User: The target is a TLP18.3/Psb32/MOLO-1 phosphatase superfamily protein.

Target sequence: MGLFDFSTGKSDDADPGATRRKPVQSPLTLIMTIRSSEDFEALNARIQEIQSAPPEQNPIWIALDKLRIVHFARFVFLENNTKLAIITTYDGSFDDYLNEFIDEIGDIFNALLEHMEGAPPLPVQRNRSQFREYVKANDLGGIEPFYSAYPSATVLDIQAALTDG

Starting nanobody, numbered sequentially along the chain: QVQLQESGGGLVQAGGSLRLSCAASGSDFSIFSMGWYRQAPGKEREFVAAIIKDGSTNYADSVKGRFTISRDNAKNTVYLQMNSLKPEDTAVYYCAVTDIGGFIRVYWGQGTQVTVSS

Modelled complex:
């Protein structure tokens, strides 16, 4: 189910010849509250070390690259360093990919969640339902419009097109 | 904190082989990935090979088929088997280890010289 439809209505819905591009991309706007200024300092030091890592040693880069469903991911401190936002665009739905997220980026979430107020029990790999509930409770998603220039293209579609060039 | 001990460098004739080792030791660390980089005089440090904790590997195109990376998780040691060595492989080889235990941190070894004579 997409957030919007460029076909401008229902006139295209049964026509096999009409171009109907169903959005496959989903937003994540996960906002996590940092417990204290001491937790912010520890978390920030971890992030600075990640930033100095080459891609082949960067656990965030490696995990996202292996998932092959994440188009963009960024980390932003908010509200005078009292919150950390993880802002992504990914293919499919969170529920469909929950276990893949945990398997590939769970170690990263363990390191981040160690500093967060109300975090689920760690490691998240052993507490999958509580992690799901935490993300759902703290994901702001987005409001309309959720714009993409290529709403029906997956990471795999894009990567395949680039390697054919 | 992690300490790295590199070994296995040296002088070798073209077509020969060397095996590099890098052992990680210390307390309160959990190794996510281990790898090798190299730097020739006057050049930037470049990626050679990496292996992550699930055993998957990645190689620079210039070494594929000639170099093999492996790790012994019980010893926290990474190995680089370098076969069919060429003069352009001459460089200082650096071990890199990513720890995700306490901090997410990449540690670098002091480097070991590999010289391939023509």
């Amino acid at each position: 189910m997409g957030l919007f439809d460029f076909s401008t209505g229902k006139s295209d819905d049964a026509d096999p010849g009409a171009t109907r591009r169903k959005p496959v991309q989903s937003p994540l706007t996960l906002i996590m509250t940092i417990r204290s200024s001491e937790d912010f300092e520890a978390l920030n030091a971890r992030i600075q070390e990640i930033q100095s890592a080459p891609p082949e040693q960067n656990p965030i880069w490696i995990a996202l690259d292996k998932l092959r469903i994440v188009h963009f991911a960024r980390f932003v401190f908010l509200e005078n360093n009292t919150k950390l936002a993880i802002i992504t665009t990914y293919d499919g739905s969170f529920d469909d990919y929950l276990n893949e997220f945990i398997d590939e980026i769970g170690d990263i979430f363990n390191a981040l969640l160690e500093h967060m107020e109300g975090a689920p029990p760690l490691p998240v790999q052993r507490n999958r339902s509580q992690f799901r509930e935490y993300v759902k409770a703290n994901d702001l998603g987005g409001i309309e419009p959720f714009y993409s220039a290529y709403p029906s293209a997956t990471v795999l579609d894009i990567q395949a097109a680039l390697t054919d060039g | 904190q992690v300490q790295l001990q590199e070994s296995g460098g040296g002088l070798v004739q073209a077509g020969g082989s060397l095996r590099l080792s890098c052992a990680a030791s210390g307390s309160d660390f959990s190794i996510f990935s281990m790898g090798w980089y190299r730097q020739a005089p006057g050049k930037e440090r470049e990626f050679v090979a990496a292996i992550i904790k699930d055993g998957s590997t990645n190689y620079a195109d210039s070494v594929k088929g000639r170099f093999t990376i492996s790790r012994d998780n019980a010893k926290n040691t990474v190995y680089l088997q370098m076969n069919s060595l060429k003069p352009e492989d001459t460089a200082v080889y650096y071990c890199a280890v990513t720890d995700i235990g306490g901090f997410i941190r990449v540690y670098w070894g002091q480097g070991t010289q590999v010289t391939v004579s023509s």

Advisor: The structures and binding effects described here, however plausible, are computed rather than measured.

User: Would a mutant with proline in place of Ala96 hurt the binder's grip on the target?

Advisor: Yes, it is predicted to weaken binding. Ala96, at the base of CDR3, rests against the target's Gln57, and the mutant has no reliable docked structure. Proline restricts the backbone and lacks an amide hydrogen, which may distort the start of the loop. Alanine stays.

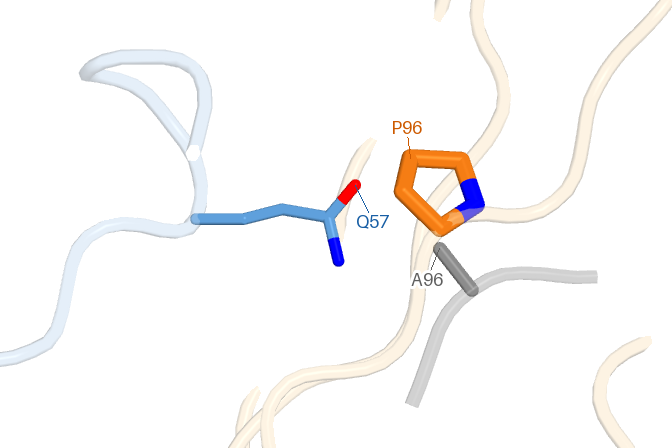
Proline in place of Ala96 near the target's Gln57, with the old side chain gray, the new one orange and target residues blue. Each close-up shows one of several predicted models, with close polar atoms joined by dashes; a bond that most other predictions lack is treated as absent in the text.

User: Does lysine in place of Ile52 weaken the interaction?

Advisor: Yes, the predicted interaction is far weaker. Ile52 in CDR2 makes a hydrophobic contact with the target's Ile62. Lysine would bring a positive charge to that spot, close to the target's Lys66, which may explain why no convincing complex emerges. Isoleucine stays.

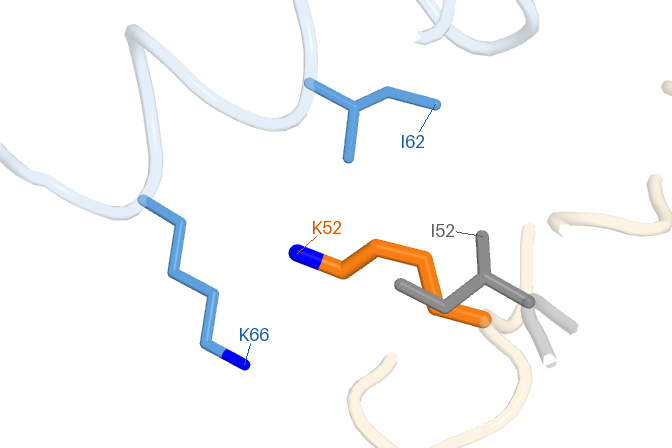
Lysine in place of Ile52, with the target's Ile62 and Lys66.

User: Does a mutant with glutamine in place of Arg105 bind less well than the best design so far?

Advisor: Yes, much less well in the prediction. Arg105 in CDR3 lies along the target's Glu49 and forms a salt bridge with it. Glutamine is shorter and neutral, so it cannot supply that charge pairing, and the mutant's placement becomes uncertain. Arginine stays.

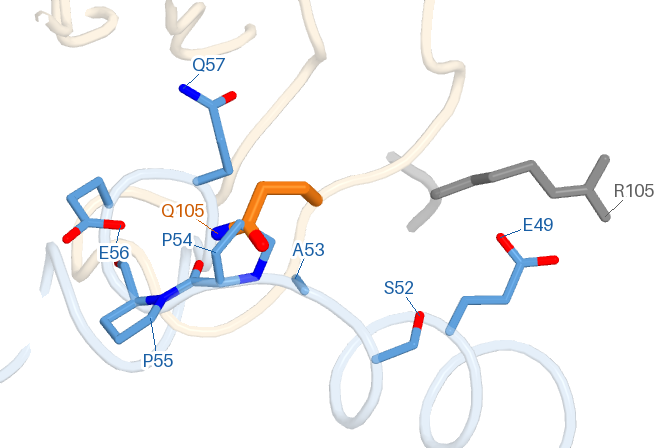
Glutamine in place of Arg105, laid onto the earlier design's pose near the target's Glu49 and Ser52 through Gln57.

User: Would threonine in place of Val97, together with glutamine in place of Thr98, hurt the grip?

Advisor: Yes, predicted binding falls sharply. In CDR3, Val97 only grazes the target's Gln57, while Thr98 hydrogen-bonds to its side chain and backbone and sits against the target's Pro59. The mutant has no dependable binding mode. Glutamine may be too long for that space, but the two mutations cannot be judged separately, and neither is kept.

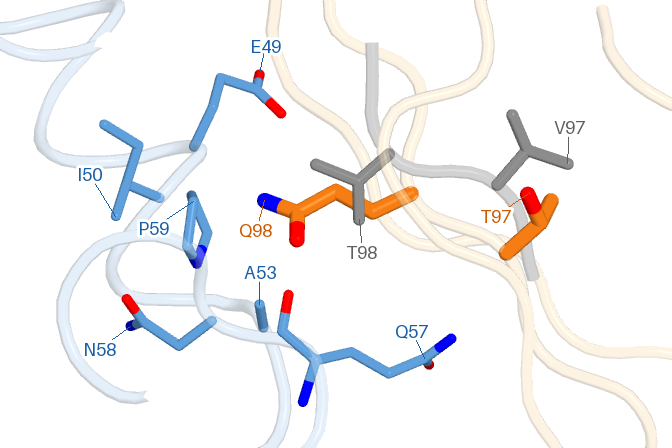
Threonine in place of Val97 and glutamine in place of Thr98, near the target's Ala53, Gln57 and Pro59.

User: Does valine in place of Thr98 weaken the interaction?

Advisor: No, the predicted interaction tightens. Valine has threonine's branched shape, with a methyl replacing the hydroxyl. It gives up the hydrogen bonds to the target's Gln57 but nestles against both Gln57 and Pro59. The binder's Ser33 gains a hydrogen bond to the Gln57 backbone, while its Ile104 loses contact with Pro59. A compact nonpolar group seems to suit position 98, perhaps because Ser33 can meet the polar need. This becomes the best design so far.

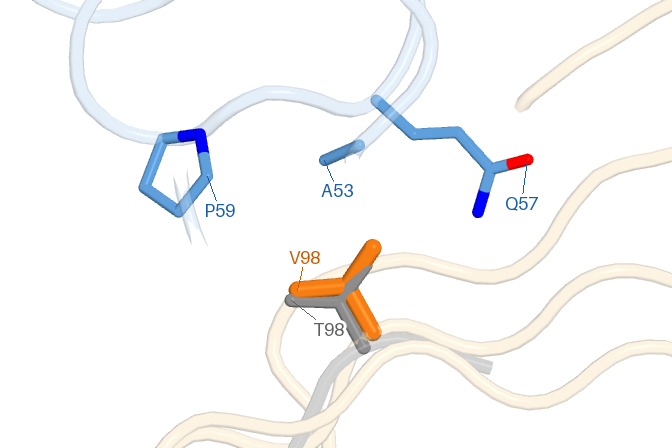
Valine in place of Thr98, with the target's Ala53, Gln57 and Pro59.

User: Does a mutant with alanine in place of Val106 bind less well?

Advisor: Yes, it is expected to bind far less well. Val106 in CDR3 covers the target's Ala53, and its backbone hydrogen-bonds to the target's Glu49. Alanine could in principle keep that bond, so the loss of a clear docking position more likely reflects missing bulk or a less stable strand. Valine stays.

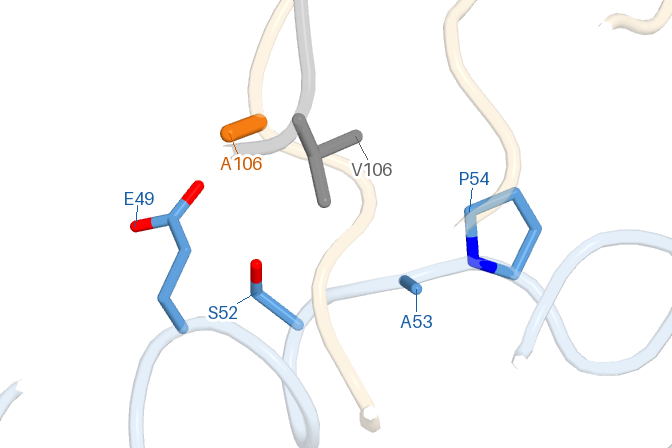
Alanine in place of Val106, laid onto the earlier design's pose near the target's Glu49, Ser52, Ala53 and Pro54.

User: Would lysine in place of Asn58, plus valine in place of Ile104, hurt the grip?

Advisor: No, the pair is predicted to improve it. The binder's Asn58 in CDR2 hardly reaches the target's Glu56, whereas the longer, positive lysine forms a salt bridge with the target's Asp65. In CDR3, the smaller Val104 keeps isoleucine's contact with the target's Ile50 and adds one with Pro59. Either could account for the gain, and both carry forward.

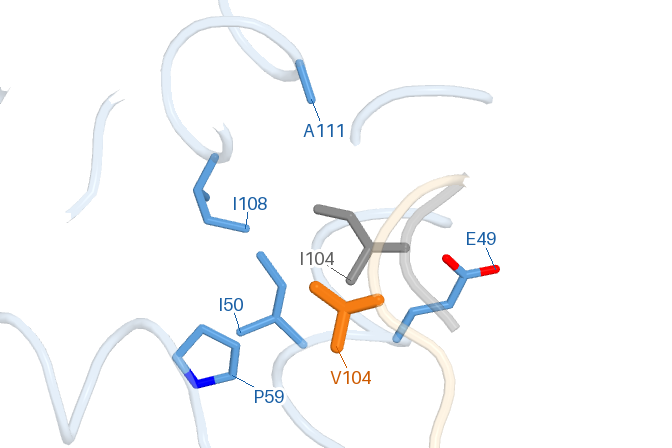
Valine in place of Ile104, with the target's Glu49, Ile50, Pro59, Ile108 and Ala111.

User: Does phenylalanine in place of Met34, with asparagine in place of Asp54, weaken the interaction?

Advisor: Yes, the modelled interaction weakens. Position 34 in CDR1 only brushes the target's Gln57 with either side chain. Asp54 in CDR2 forms a salt bridge with the target's Lys66, which neutral asparagine scarcely contacts. The lost charge pair is the visible explanation, though phenylalanine could also disturb the nanobody's core. Both mutations are dropped.

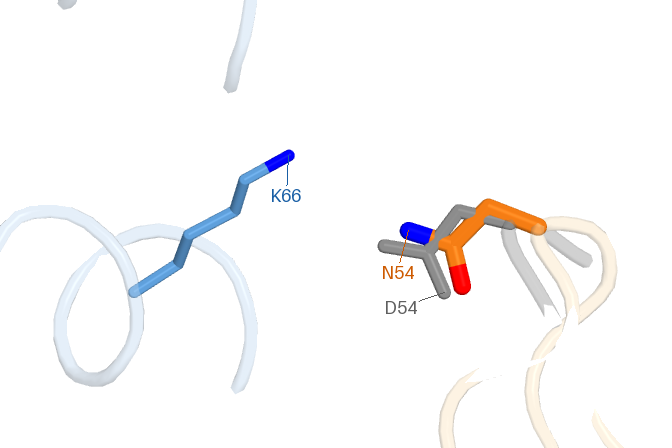
Asparagine in place of Asp54, with the target's Lys66.

User: Does a mutant with leucine in place of Ile100 bind less well than the best design so far?

Advisor: No, it is predicted to bind better. Ile100 in CDR3 only skims the target's Pro59, while leucine, branching farther from the backbone, settles against it. The binder's Val104 also gains contact with the target's Arg46, and Val106 regains its backbone hydrogen bond to Glu49. The binder's Phe103 leaves Arg46 and its Lys58 loses the salt bridge to Asp65, so a better-seated CDR3 seems to outweigh those contacts. Leucine is kept.

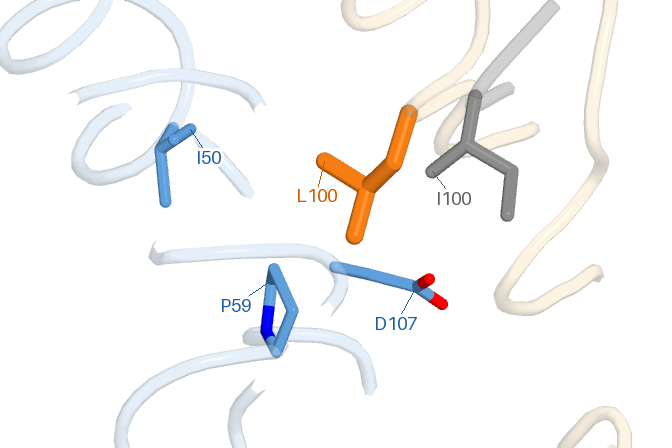
Leucine in place of Ile100, with the target's Ile50, Pro59 and Asp107.

User: Would methionine in place of Gly35 hurt the grip?

Advisor: Yes, the prediction is for much weaker binding. Gly35, at the end of CDR1, lies just within reach of the target's Gln57. Having no side chain, it probably leaves room that methionine would fill, and the mutant finds no well-defined fit. Glycine stays.

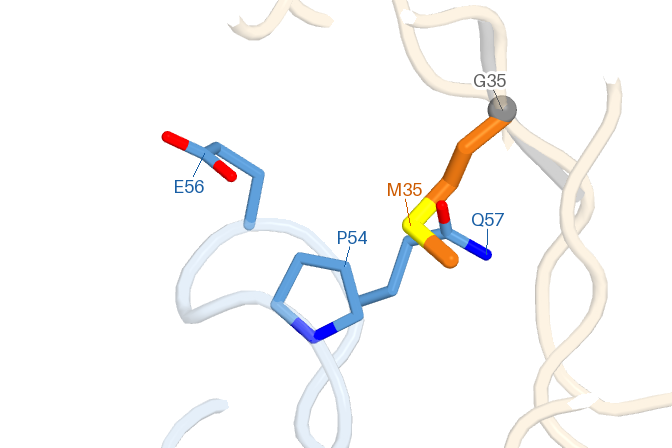
Methionine in place of Gly35, laid onto the earlier design's pose near the target's Pro54, Glu56 and Gln57.

User: Does alanine in place of Ser33, with isoleucine in place of Val104, weaken the interaction?

Advisor: Yes, it weakens the predicted interaction. Ser33 in CDR1 hydrogen-bonds to the target's Gln57 through both its hydroxyl and its backbone. Alanine keeps the backbone bond and the packing but loses the hydroxyl's bonds. Ile104 still meets the target's Ile50 but no longer Arg46. Elsewhere, the binder's Gly35 gains a backbone bond to Gln57, and its Arg105 slips off Glu49. Either mutation could be responsible, and neither is kept.

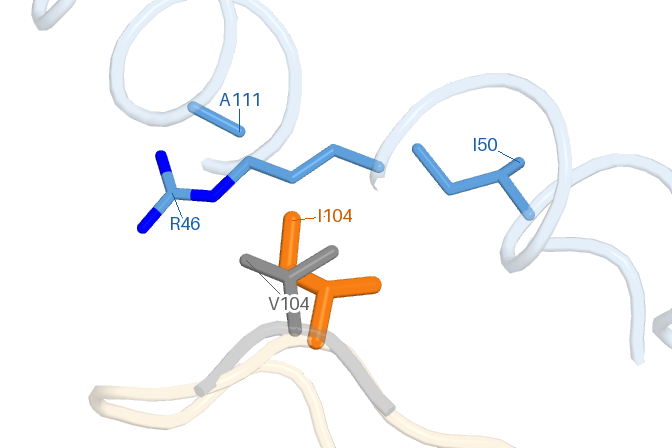
Isoleucine in place of Val104, with the target's Arg46, Ile50 and Ala111.

User: Does a mutant with tyrosine in place of Ser33 and asparagine in place of Val98 bind less well?

Advisor: Yes, far less well according to the prediction. Both original residues press against the target's Gln57, and Val98 also touches Pro59. Tyrosine may crowd the space that serine fits, while asparagine puts a polar amide where valine makes nonpolar contact. With no trustworthy complex, their effects cannot be separated. Both are dropped.

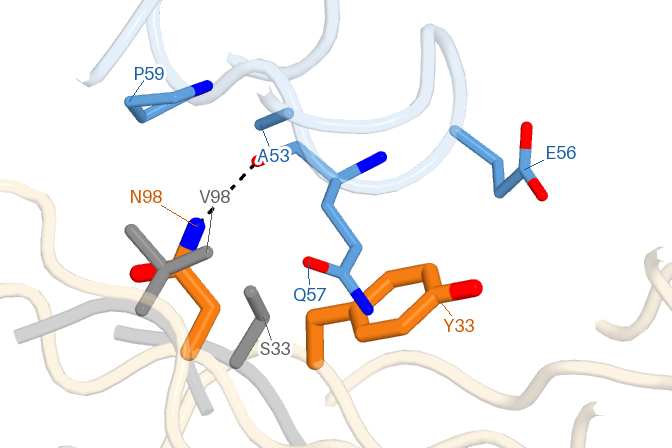
Tyrosine in place of Ser33 and asparagine in place of Val98, near the target's Ala53, Glu56, Gln57 and Pro59.

User: Would tryptophan in place of Ser33, with valine in place of Leu100, hurt the grip?

Advisor: Yes, computed binding is much weaker, and the docking is unresolved. Tryptophan is bulky and cannot reproduce serine's hydroxyl bonds to the target's Gln57. Valine is shorter than leucine and may fall short of the target's Pro59. Either could do the damage, so both original residues stay.

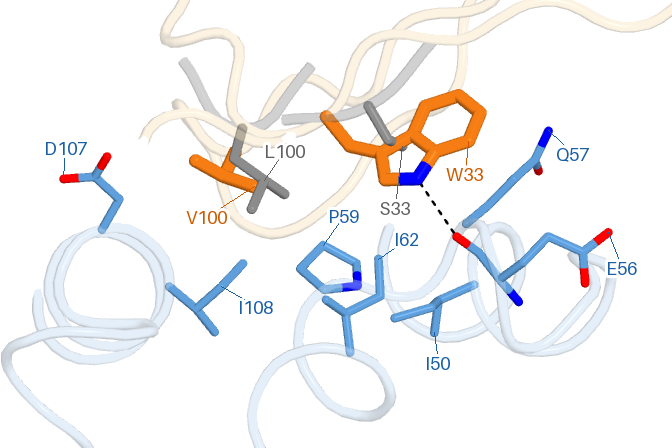
Tryptophan in place of Ser33 and valine in place of Leu100, near the target's Ile50, Gln57, Pro59 and Ile62.

User: Does phenylalanine in place of Arg105 weaken the interaction?

Advisor: Yes, it is predicted to weaken it greatly. In the best design so far, Arg105 lies against the target's Glu49, though without a clear salt bridge. Phenylalanine offers packing surface, yet no stable arrangement is found. Since glutamine also fared badly, a long, positive side chain seems to matter beside this acidic residue. Arginine stays.

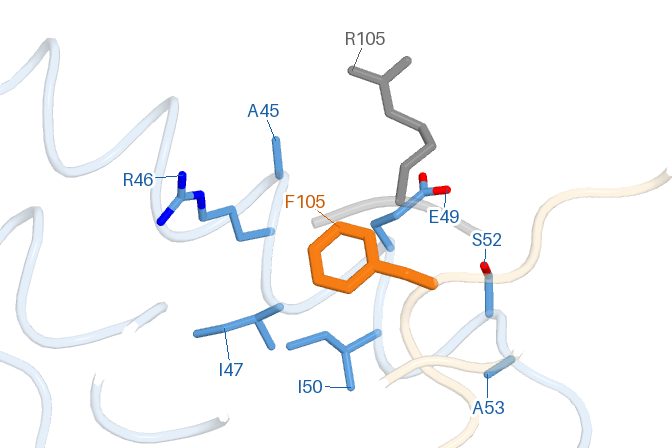
Phenylalanine in place of Arg105, laid onto the earlier design's pose near the target's Arg46, Glu49, Ile50 and Ala53.

User: Does a mutant with asparagine in place of Ser30 and valine in place of Phe32 bind less well?

Advisor: No, it is expected to bind better. In CDR1, Ser30 has no lasting target contact, whereas asparagine reaches far enough to hydrogen-bond to the target's Asp107. Phe32 leans on the target's Pro59 and Ile62, while the smaller valine only grazes Pro59 and Asp107. The pair thus trades packing for a hydrogen bond, and the contacts do not settle which mutation helps. Both carry forward.

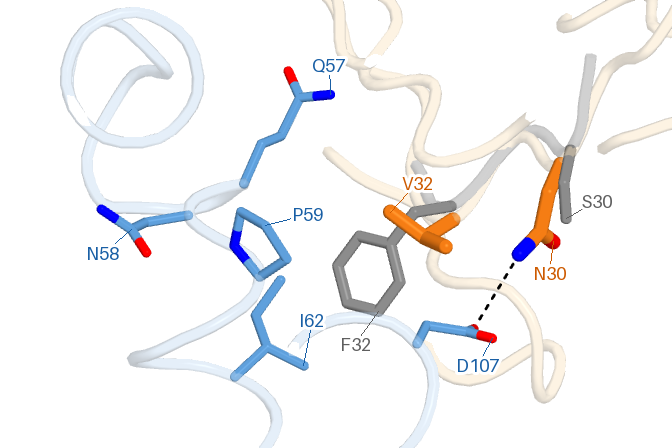
Asparagine in place of Ser30 and valine in place of Phe32, near the target's Pro59, Ile62 and Asp107.

User: Would leucine in place of Asn30 hurt the grip?

Advisor: No, predicted binding holds about steady. Leucine loses the hydrogen bond to the target's Asp107 and makes only glancing contact with it. That bond therefore seems dispensable, and may not explain the previous gain. With no clear advantage to leucine, asparagine stays.

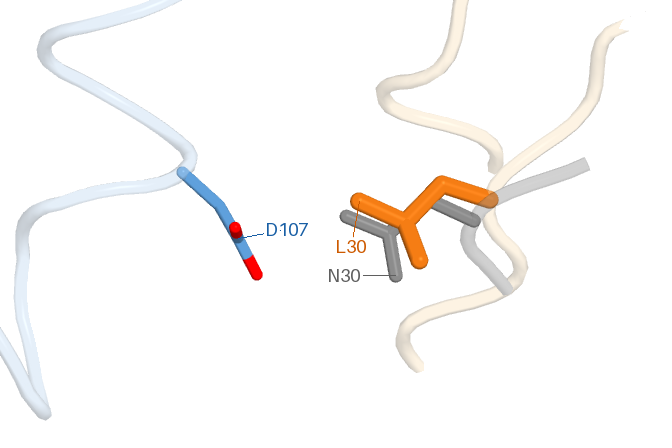
Leucine in place of Asn30, with the target's Asp107.

User: Which design is best overall?

Advisor: It is the one carrying Asn30, Val32, Lys58, Val98, Leu100 and Val104. It is predicted to bind far better than the starting nanobody, with a confidently modelled interface.

Final sequence: QVQLQESGGGLVQAGGSLRLSCAASGSDFNIVSMGWYRQAPGKEREFVAAIIKDGSTKYADSVKGRFTISRDNAKNTVYLQMNSLKPEDTAVYYCAVVDLGGFVRVYWGQGTQVTVSS

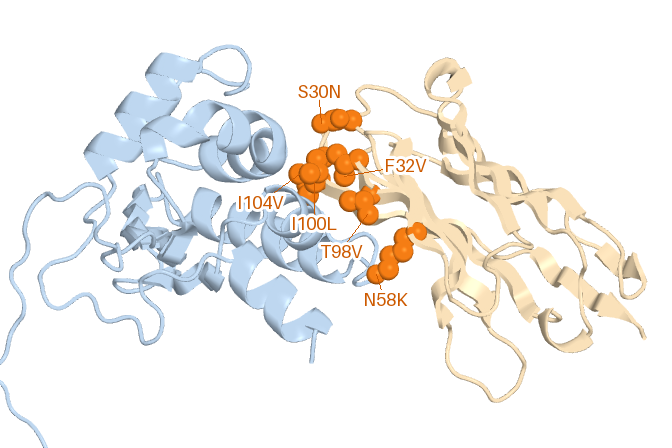
The final complex, with the target pale blue, the binder pale orange and side chains that differ from the start as orange spheres.

User: What does this target want from a binder?

Advisor: The predictions favor a close fit around the target's Gln57, with a small hydrogen-bonding serine at binder position 33, glycine at 35 and alanine at 96. The framework's Tyr37, Phe47 and Trp108 contact the loop from the target's Pro54 to Gln57, though none was varied.

They also favor aliphatic side chains of the right shape: Val98 and Leu100 against the target's Pro59, Val104 against Ile50, Val106 over Ala53 and Ile52 against Ile62. Around these, charges are complementary, with the binder's Arg105 beside Glu49, Asp54 paired with Lys66 and the untested Lys53 paired with Asp107. Position 30 accepts either asparagine or leucine.

The predictions argue against bulk at 35, proline at 96, lysine at 52, a smaller residue at 106 and neutral replacements at 105. Less certainly, because these came in paired mutations, they disfavor large rings at 33, polar amides at 98 and losing the negative charge at 54.